# Nanobody design against a response regulator receiver domain

The target is a response regulator receiver domain-containing protein from Rhodospirillales bacterium URHD0017.

Target sequence: MTGTRVLVVEDESLLAETLCDLMRDGGCEPVGPAATVAEALRLIEQGGIDVALLDIRLKQETSFAVAYALRQRGIPWLFLTSYAQHQLPDDLGDALLVEKPFSPPALIETVRRLAEGLPCQSSVASRT

Starting nanobody, numbered sequentially: QVQLQESGGGLVQAGDSLRLSCTTSGSIFRRYSIGWFRQAPGEEREFGASIHGNRLTFYADSVKGRFTISRDNAKNTVYLQMNSLKAEDTAVYYCAASRLILSFTEGSPDYWGQGTQVTVSS

Predicted structure:
Amino acid sequence: MTGTRVLVVEDESLLAETLCDLMRDGGCEPVGPAATVAEALRLIEQGGIDVALLDIRLKQETSFAVAYALRQRGIPWLFLTSYAQHQLPDDLGDALLVEKPFSPPALIETVRRLAEGLPCQSSVASRT
Amino acid sequence: QVQLQESGGGLVQAGDSLRLSCTTSGSIFRRYSIGWFRQAPGEEREFGASIHGNRLTFYADSVKGRFTISRDNAKNTVYLQMNSLKAEDTAVYYCAASRLILSFTEGSPDYWGQGTQVTVSS
């Protein structure tokens, strides 16, 4: 089966590799991981991303610019956060949030269910 | 600050359908995930269903295929359509809200309604 392609944006390398391994275990194909906004935006430009996992805080920046790029392309995402309260920009206020630490099976199921809202296989061509 | 108001409970016969509504007050409705829990007499409150955004839904195995959760953002309302009701569905049904989507299965929701009684006679 053509796997769901999941962009992983995370600057902490151990967690980034763990997320990619979890996505593979869930039958998805990880894209990246990207440690910076610039790297994530380059991957988005290449196309073929079905869903994204974004850590809100990267080393020297937030991932909000990545979220805006994904929204522009109609690609759903989850934010990963260490905070119970979040200062999201108002126009990202309805974003879906997952608190770290998280249960690996729960994250995998959430990603799979979020991706199930995508159009059929022909929609891959329409994203580009 | 999130207030949840359930409605639509009542007494029905086994095999009937019933729709519960959960209405929130205030402008923050779209930011919260909404779910339903139920509590039968003498039992702990258990997860039933949740909706996150417009299309991400989860169901407990005991209700999957019979219950459908949906959301009307214009009315700040979440619905639980309950079909093919069974006596074991008799419970107080609670609406709950959370900012964090895994709180419904991994933790505890932030806000709770007062509950609405559903009684299914056989």
């Amino acid at each position: 089966m053509t796997g769901t392609r999941v962009l992983v944006v995370e600057d902490e390398s151990l967690l980034a590799e763990t997320l990619c391994d979890l996505m593979r275990d869930g039958g998805c194909e990880p894209v990246g991981p990207a440690a910076t906004v610039a790297e994530a935006l380059r991957l988005i430009e290449q196309g073929g991303i079905d869903v994204a996992l974004l850590d809100i805080r990267l080393k020297q920046e937030t991932s909000f610019a990545v979220a805006y790029a994904l929204r522009q392309r109609g690609i759903p995402w989850l934010f990963l956060t260490s905070y119970a309260q979040h200062q999201l920009p108002d126009d990202l206020g309805d974003a879906l949030l997952v608190e770290k630490p998280f249960s690996p099976p729960a994250l995998i199921e959430t990603v799979r269910r979020l991706a199930e809202g995508l159009p059929c296989q022909s929609s891959v061509a329409s994203r580009t | 600050q999130v207030q949840l108001q359930e409605s639509g409970g009542g007494l029905v016969q086994a095999g009937d359908s019933l729709r519960l509504s959960c209405t929130t007050s205030g402008s923050i409705f779209r930011r919260y995930s909404i779910g339903w829990f139920r509590q039968a007499p003498g039992e702990e409150r258990e997860f039933g269903a949740s909706i996150h955004g417009n299309r991400l839904t989860f169901y407990a195995d005991s209700v999957k295929g019979r219950f459908t959760i949906s959301r009307d953002n214009a009315k700040n309302t979440v619905y639980l359509q309950m079909n093919s009701l069974k006596a074991e569905d008799t419970a107080v049904y609670y609406c709950a809200a959370s900012r964090l989507i895994l709180s419904f299965t991994e933790g505890s929701p932030d806000y709770w309604g007062q509950g609405t009684q559903v009684t299914v006679s056989s």

Every structure and outcome here is a computational prediction, with nothing measured at the bench.

## The binder's loops around the target strand at Leu97

The first candidate, Arg31Phe+Leu100Pro, is predicted to be very harmful relative to the starting nanobody. Originally, binder Arg31 in CDR1 forms a salt bridge with target Asp90 and rests on Gly93, while binder Leu100 in CDR3 lies against target Leu97 and Glu99. The mutant cannot be placed reliably. Phenylalanine removes a charge and proline may distort the loop, but their effects cannot be separated.

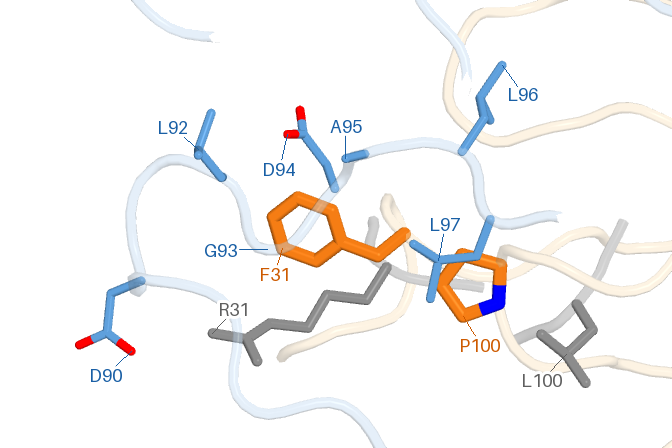
Leu100Pro+Arg31Phe laid onto the earlier pose near target Asp90, Gly93 and Leu97, with old side chains gray, new ones orange and target residues blue. In every panel, a dashed line is a polar contact in that particular model; some don't hold up in repeat predictions, and the text doesn't count them.

With Arg55Gly in CDR2, the modelled interface deteriorates. Binder Arg55 has no consistent target partner, yet the mutant's placement becomes uncertain. The contacts do not explain this result.

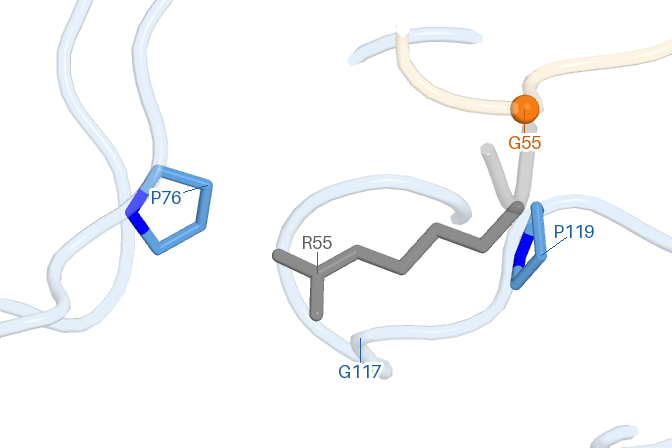
Arg55Gly with target Pro76, Gly117 and Pro119.

Arg31Ser+Leu100Lys makes the modelled interface deteriorate sharply, leaving no trustworthy arrangement to inspect. Serine cannot form the salt bridge to target Asp90, and lysine brings a charge beside hydrophobic target Leu97, although Glu99 is also near. Either change could be responsible.

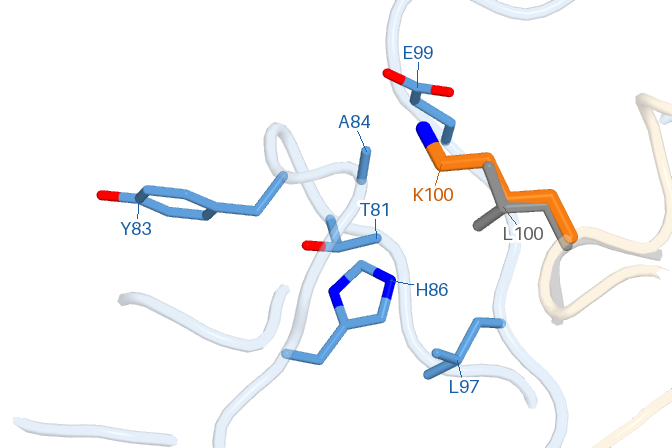
Leu100Lys overlaid on the earlier pose, with target Ala84, Leu97 and Glu99.

The CDR3 candidate Arg99Leu+Leu100Trp is predicted to be harmful. In the starting design, binder Arg99 hydrogen-bonds to the backbone of target Gly93 and Ala95 and leans on Leu97. A leucine side chain cannot make those bonds, and tryptophan may be too bulky next door. Both explanations are inferences, since the mutant has no dependable pose.

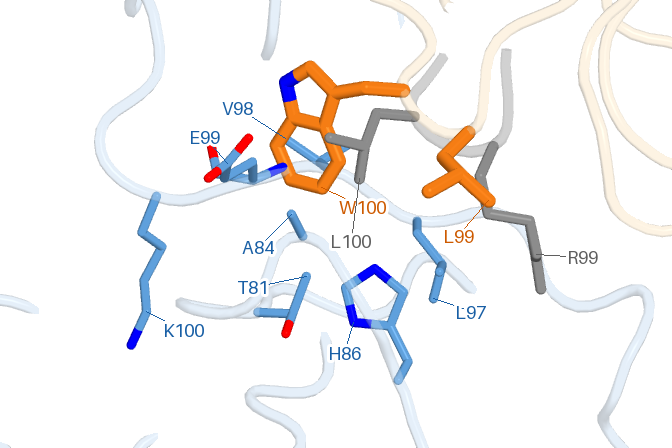
Arg99Leu+Leu100Trp superimposed on the earlier pose, with target Leu97, Val98 and Glu99.

For Arg99Ser+Leu102Ile, the modelled interface deteriorates greatly, and the docking is again uncertain. Serine is probably too short to replace arginine's hydrogen bonds. Isoleucine branches differently from binder Leu102, which fits against target Val98 and Ala106, so it may share the blame.

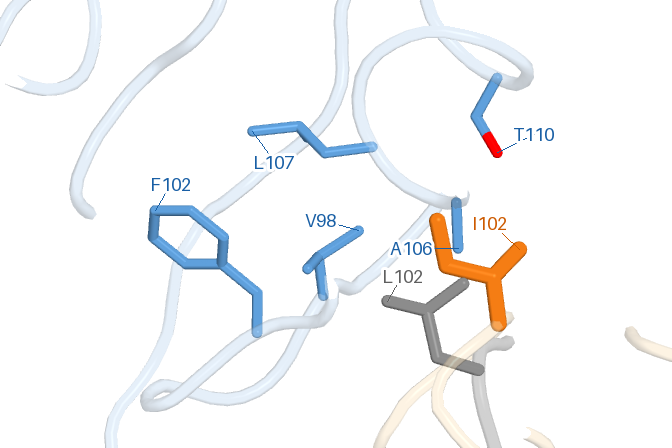
Leu102Ile among target Val98, Phe102, Ala106 and Thr110.

Leu56Ala+Ile101Met is predicted to be strongly harmful. Binder Leu56 originally touches target Arg113. Binder Ile101 sits against target Leu96 and Val98 and makes a backbone-to-backbone hydrogen bond with Leu97. The new contacts cannot be read with confidence, but alanine offers less packing surface, and flexible methionine may support the backbone pairing less well. The starting design remains the current lead.

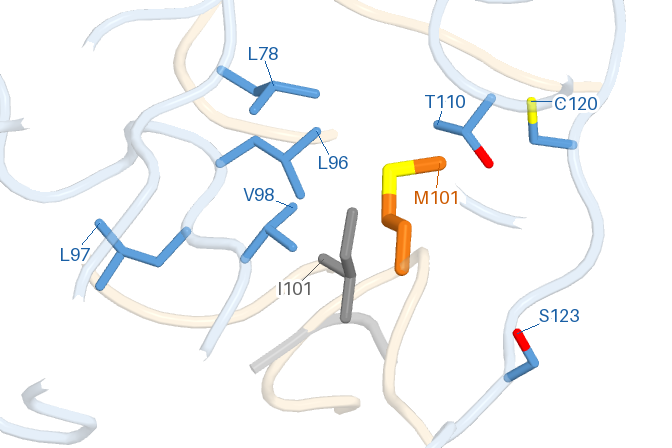
Ile101Met beside target Leu96, Leu97 and Val98.

## CDR2 near target Arg113 and CDR1 near target Asp90

With Thr57Trp, the modelled interface improves. Binder Thr57 makes a backbone hydrogen bond to target Arg113, whereas the tryptophan lies against target Val124 in a shifted pose. Its large ring plausibly reaches hydrophobic surface that threonine cannot. This candidate becomes the current lead.

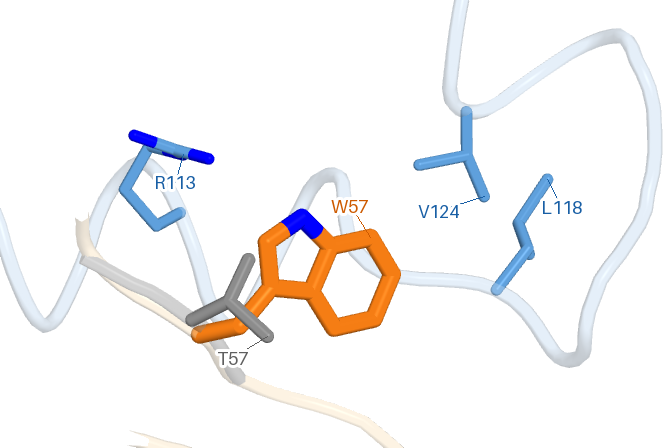
Thr57Trp with target Arg113, Leu118 and Val124.

Adding Arg31Thr+Asn54Gln is predicted to be very harmful. Binder Thr31 keeps the contact with target Gly93 but loses the Asp90 salt bridge, and the nanobody moves. Neither asparagine nor glutamine at binder position 54 holds a steady contact here.

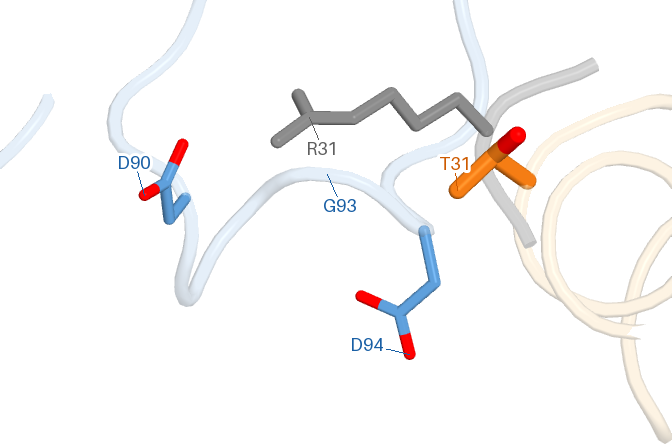
Arg31Thr near target Asp90, Gly93 and Asp94.

Under Arg31Thr alone, the modelled interface deteriorates, though less than with the pair. Again the contact with target Gly93 survives and the salt bridge disappears. This suggests that the charge pair matters in the current lead, and that Asn54Gln adds to the damage alongside binder Thr31.

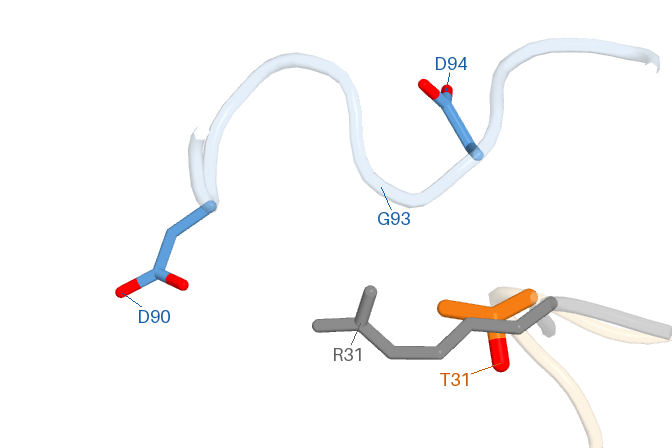
Arg31Thr and target residues Asp90, Gly93 and Asp94.

Asn54Gln+Arg55Gly is predicted to be helpful. Binder Gln54 now hydrogen-bonds to the backbone of target Asp94 and rests against Leu96, where asparagine had no regular partner. Binder Arg55, which meets target Pro76 and Leu114 in the Trp57 design, gives way to a glycine that only grazes target Leu118 and Pro119.

The pose shifts as well. Binder His52 and Leu56 gain contact with target Leu96, and Leu56 also reaches target Leu118. In exchange, binder Leu56 and Phe58 leave target Arg113, and Phe58 leaves target Thr110. Each mutation appears in an earlier losing candidate, so the benefit seems to depend on context, perhaps because glycine lets this loop settle where the longer amide is useful. Both join Thr57Trp in the current lead.

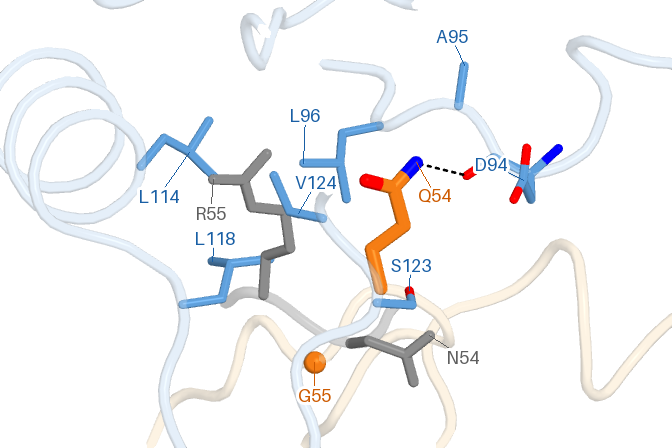
Asn54Gln+Arg55Gly with target Asp94, Leu96, Leu114 and Leu118.

## The flanks at target Pro119 and Gly93

Trp57Glu causes the modelled interface to deteriorate. In the current lead, binder Trp57 makes a backbone hydrogen bond to target Arg113 and lies across Arg113 and Pro119. Glutamate retains only the hydrogen bond, the pose changes, and binder Leu56 loses target Leu118. No salt bridge to target Arg113 appears, so an opposite charge seems a poor substitute for the ring.

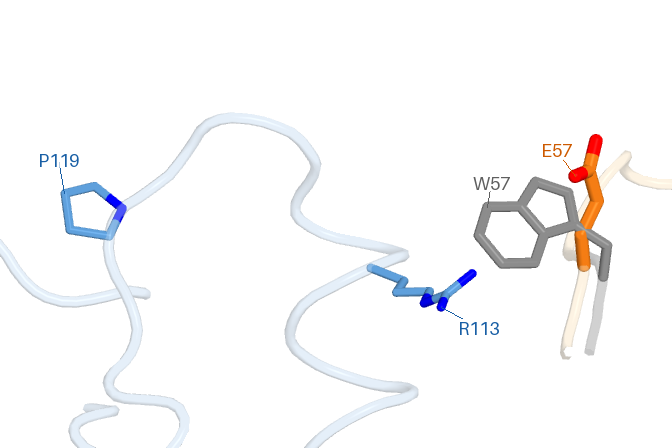
Trp57Glu beside target Arg113 and Pro119.

On the current lead, Arg31Thr is predicted to be harmless, with no clear gain either. As before, threonine keeps target Gly93 and gives up the Asp90 salt bridge. The rearranged CDR2 contacts may have made that bridge dispensable. The mutation is not carried forward.

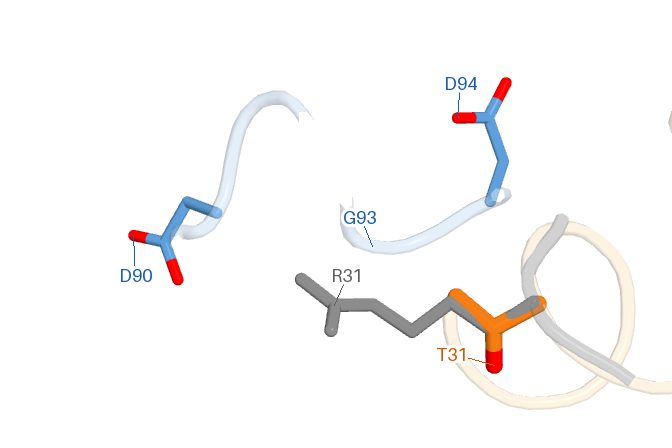
Arg31Thr shown with target Asp90, Gly93 and Asp94.

Gly53Ser+Ser108Thr leaves the modelled interface essentially unchanged. Binder Ser53 just brushes target Asp94, where glycine had no steady contact, and binder position 108 has no lasting partner with either side chain. Such marginal contacts fit a neutral result, and neither mutation is kept.

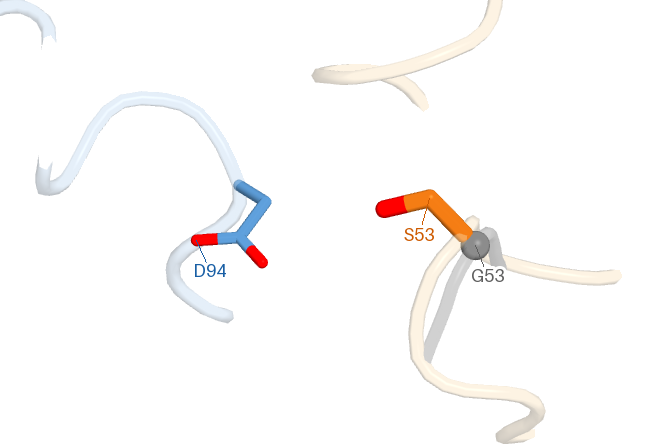
Gly53Ser next to target Asp94.

The candidate Arg31Thr+Trp57Thr is predicted to be harmful. The salt bridge to target Asp90 goes, as does the ring's contact with target Arg113 and Pro119. Binder Thr57 keeps the backbone bond and adds another hydrogen bond to target Arg113, which binder Leu56 also touches again. Because Arg31Thr alone is neutral on this lead, losing the tryptophan is the likely cost, at least when binder Arg31 is absent too.

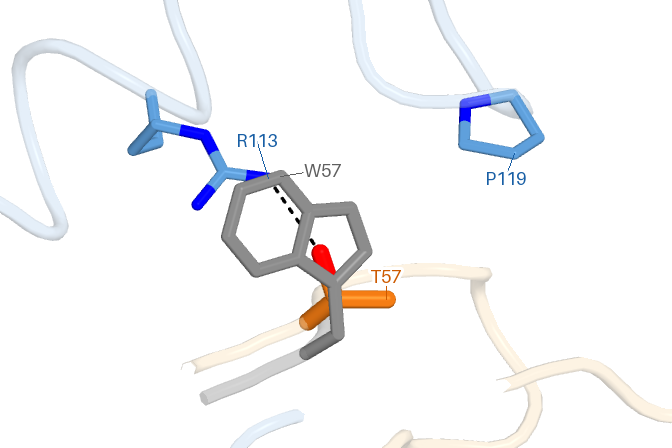
Trp57Thr with target Arg113 and Pro119.

With Trp57Thr+Phe104Trp, the modelled interface holds about level. Binder Thr57 retains only the backbone bond to target Arg113, and neither aromatic residue at binder position 104 steadily contacts the target. The nanobody repositions, and its His52 gains a hydrogen bond to the backbone of target Asp94, which may offset the lost packing. Binder Trp57 therefore seems replaceable in some settings. The current lead stays.

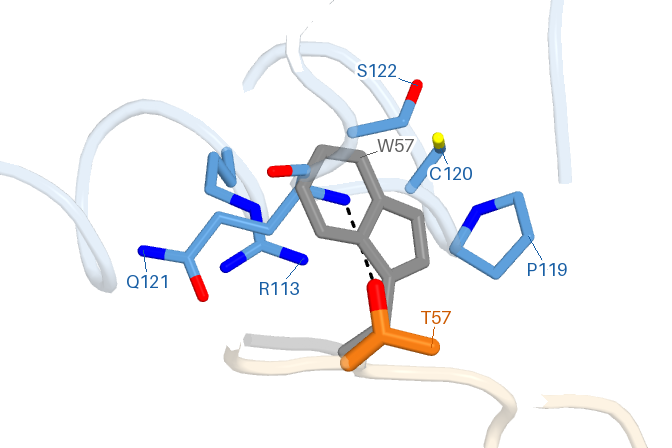
Trp57Thr near target Arg113, Pro119 and Cys120.

Arg31Gly+Phe104Trp is predicted to be helpful. Binder Gly31 gives up the salt bridge to target Asp90 and only skims Gly93, Asp94 and Ala95, while binder Trp104, like the phenylalanine, has no consistent partner. These contacts do not explain the gain. Glycine might let CDR1 relax, but neither mutation is tested alone, so neither can take the credit. Both are carried forward.

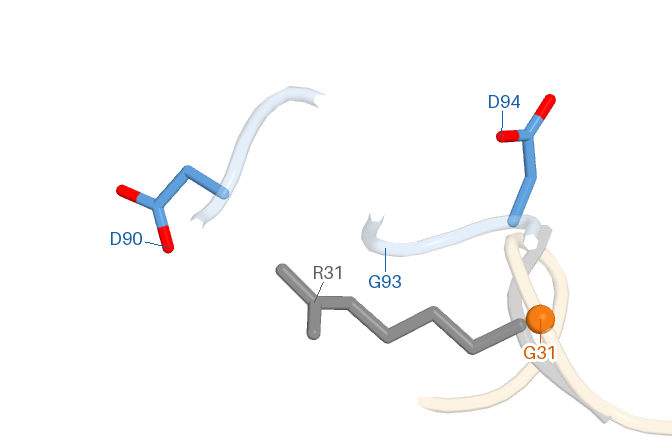
Arg31Gly with target Asp90, Gly93 and Asp94.

## The interface as a whole

The best design overall carries Arg31Gly+Asn54Gln+Arg55Gly+Thr57Trp+Phe104Trp. Its modelled interface improves greatly on the start and is predicted with confidence.

Final sequence: QVQLQESGGGLVQAGDSLRLSCTTSGSIFRGYSIGWFRQAPGEEREFGASIHGQGLWFYADSVKGRFTISRDNAKNTVYLQMNSLKAEDTAVYYCAASRLILSWTEGSPDYWGQGTQVTVSS

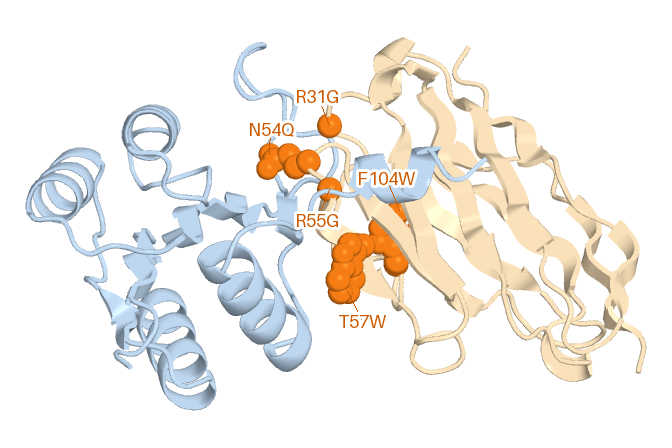
The final complex, with the target pale blue, the binder pale orange and side chains that differ from the start as orange spheres.

The predictions favor a binder that covers the target from Gly93 to Glu99, combining hydrogen bonds to its backbone with hydrophobic packing. In CDR3, this means a long hydrogen-bond donor, Arg99, reaching target Gly93 and Ala95, followed by aliphatic side chains. Binder Leu100 meets target Ala84, Leu97 and Glu99; binder Ile101 pairs with the target strand at Leu97; and binder Leu102 meets target Val98 and Ala106. Every candidate that alters these binder positions fares worse, although each carries two mutations. Further contacts come from binder Asp110, hydrogen-bonded to target Gln85, and binder Arg30, against target Gly93 and Asp94.

In CDR2, the predictions favor the long amide of Gln54 together with Gly55, with His52 and Leu56 helping to cover target Leu96, and a large aromatic at binder position 57 against target Arg113. The salt bridge from binder position 31 appears useful before CDR2 rearranges and optional afterward. The predictions argue against glutamate at binder position 57, against disturbing binder residues 99 to 102, and against assuming that either half of the Gln54 and Gly55 pair helps alone.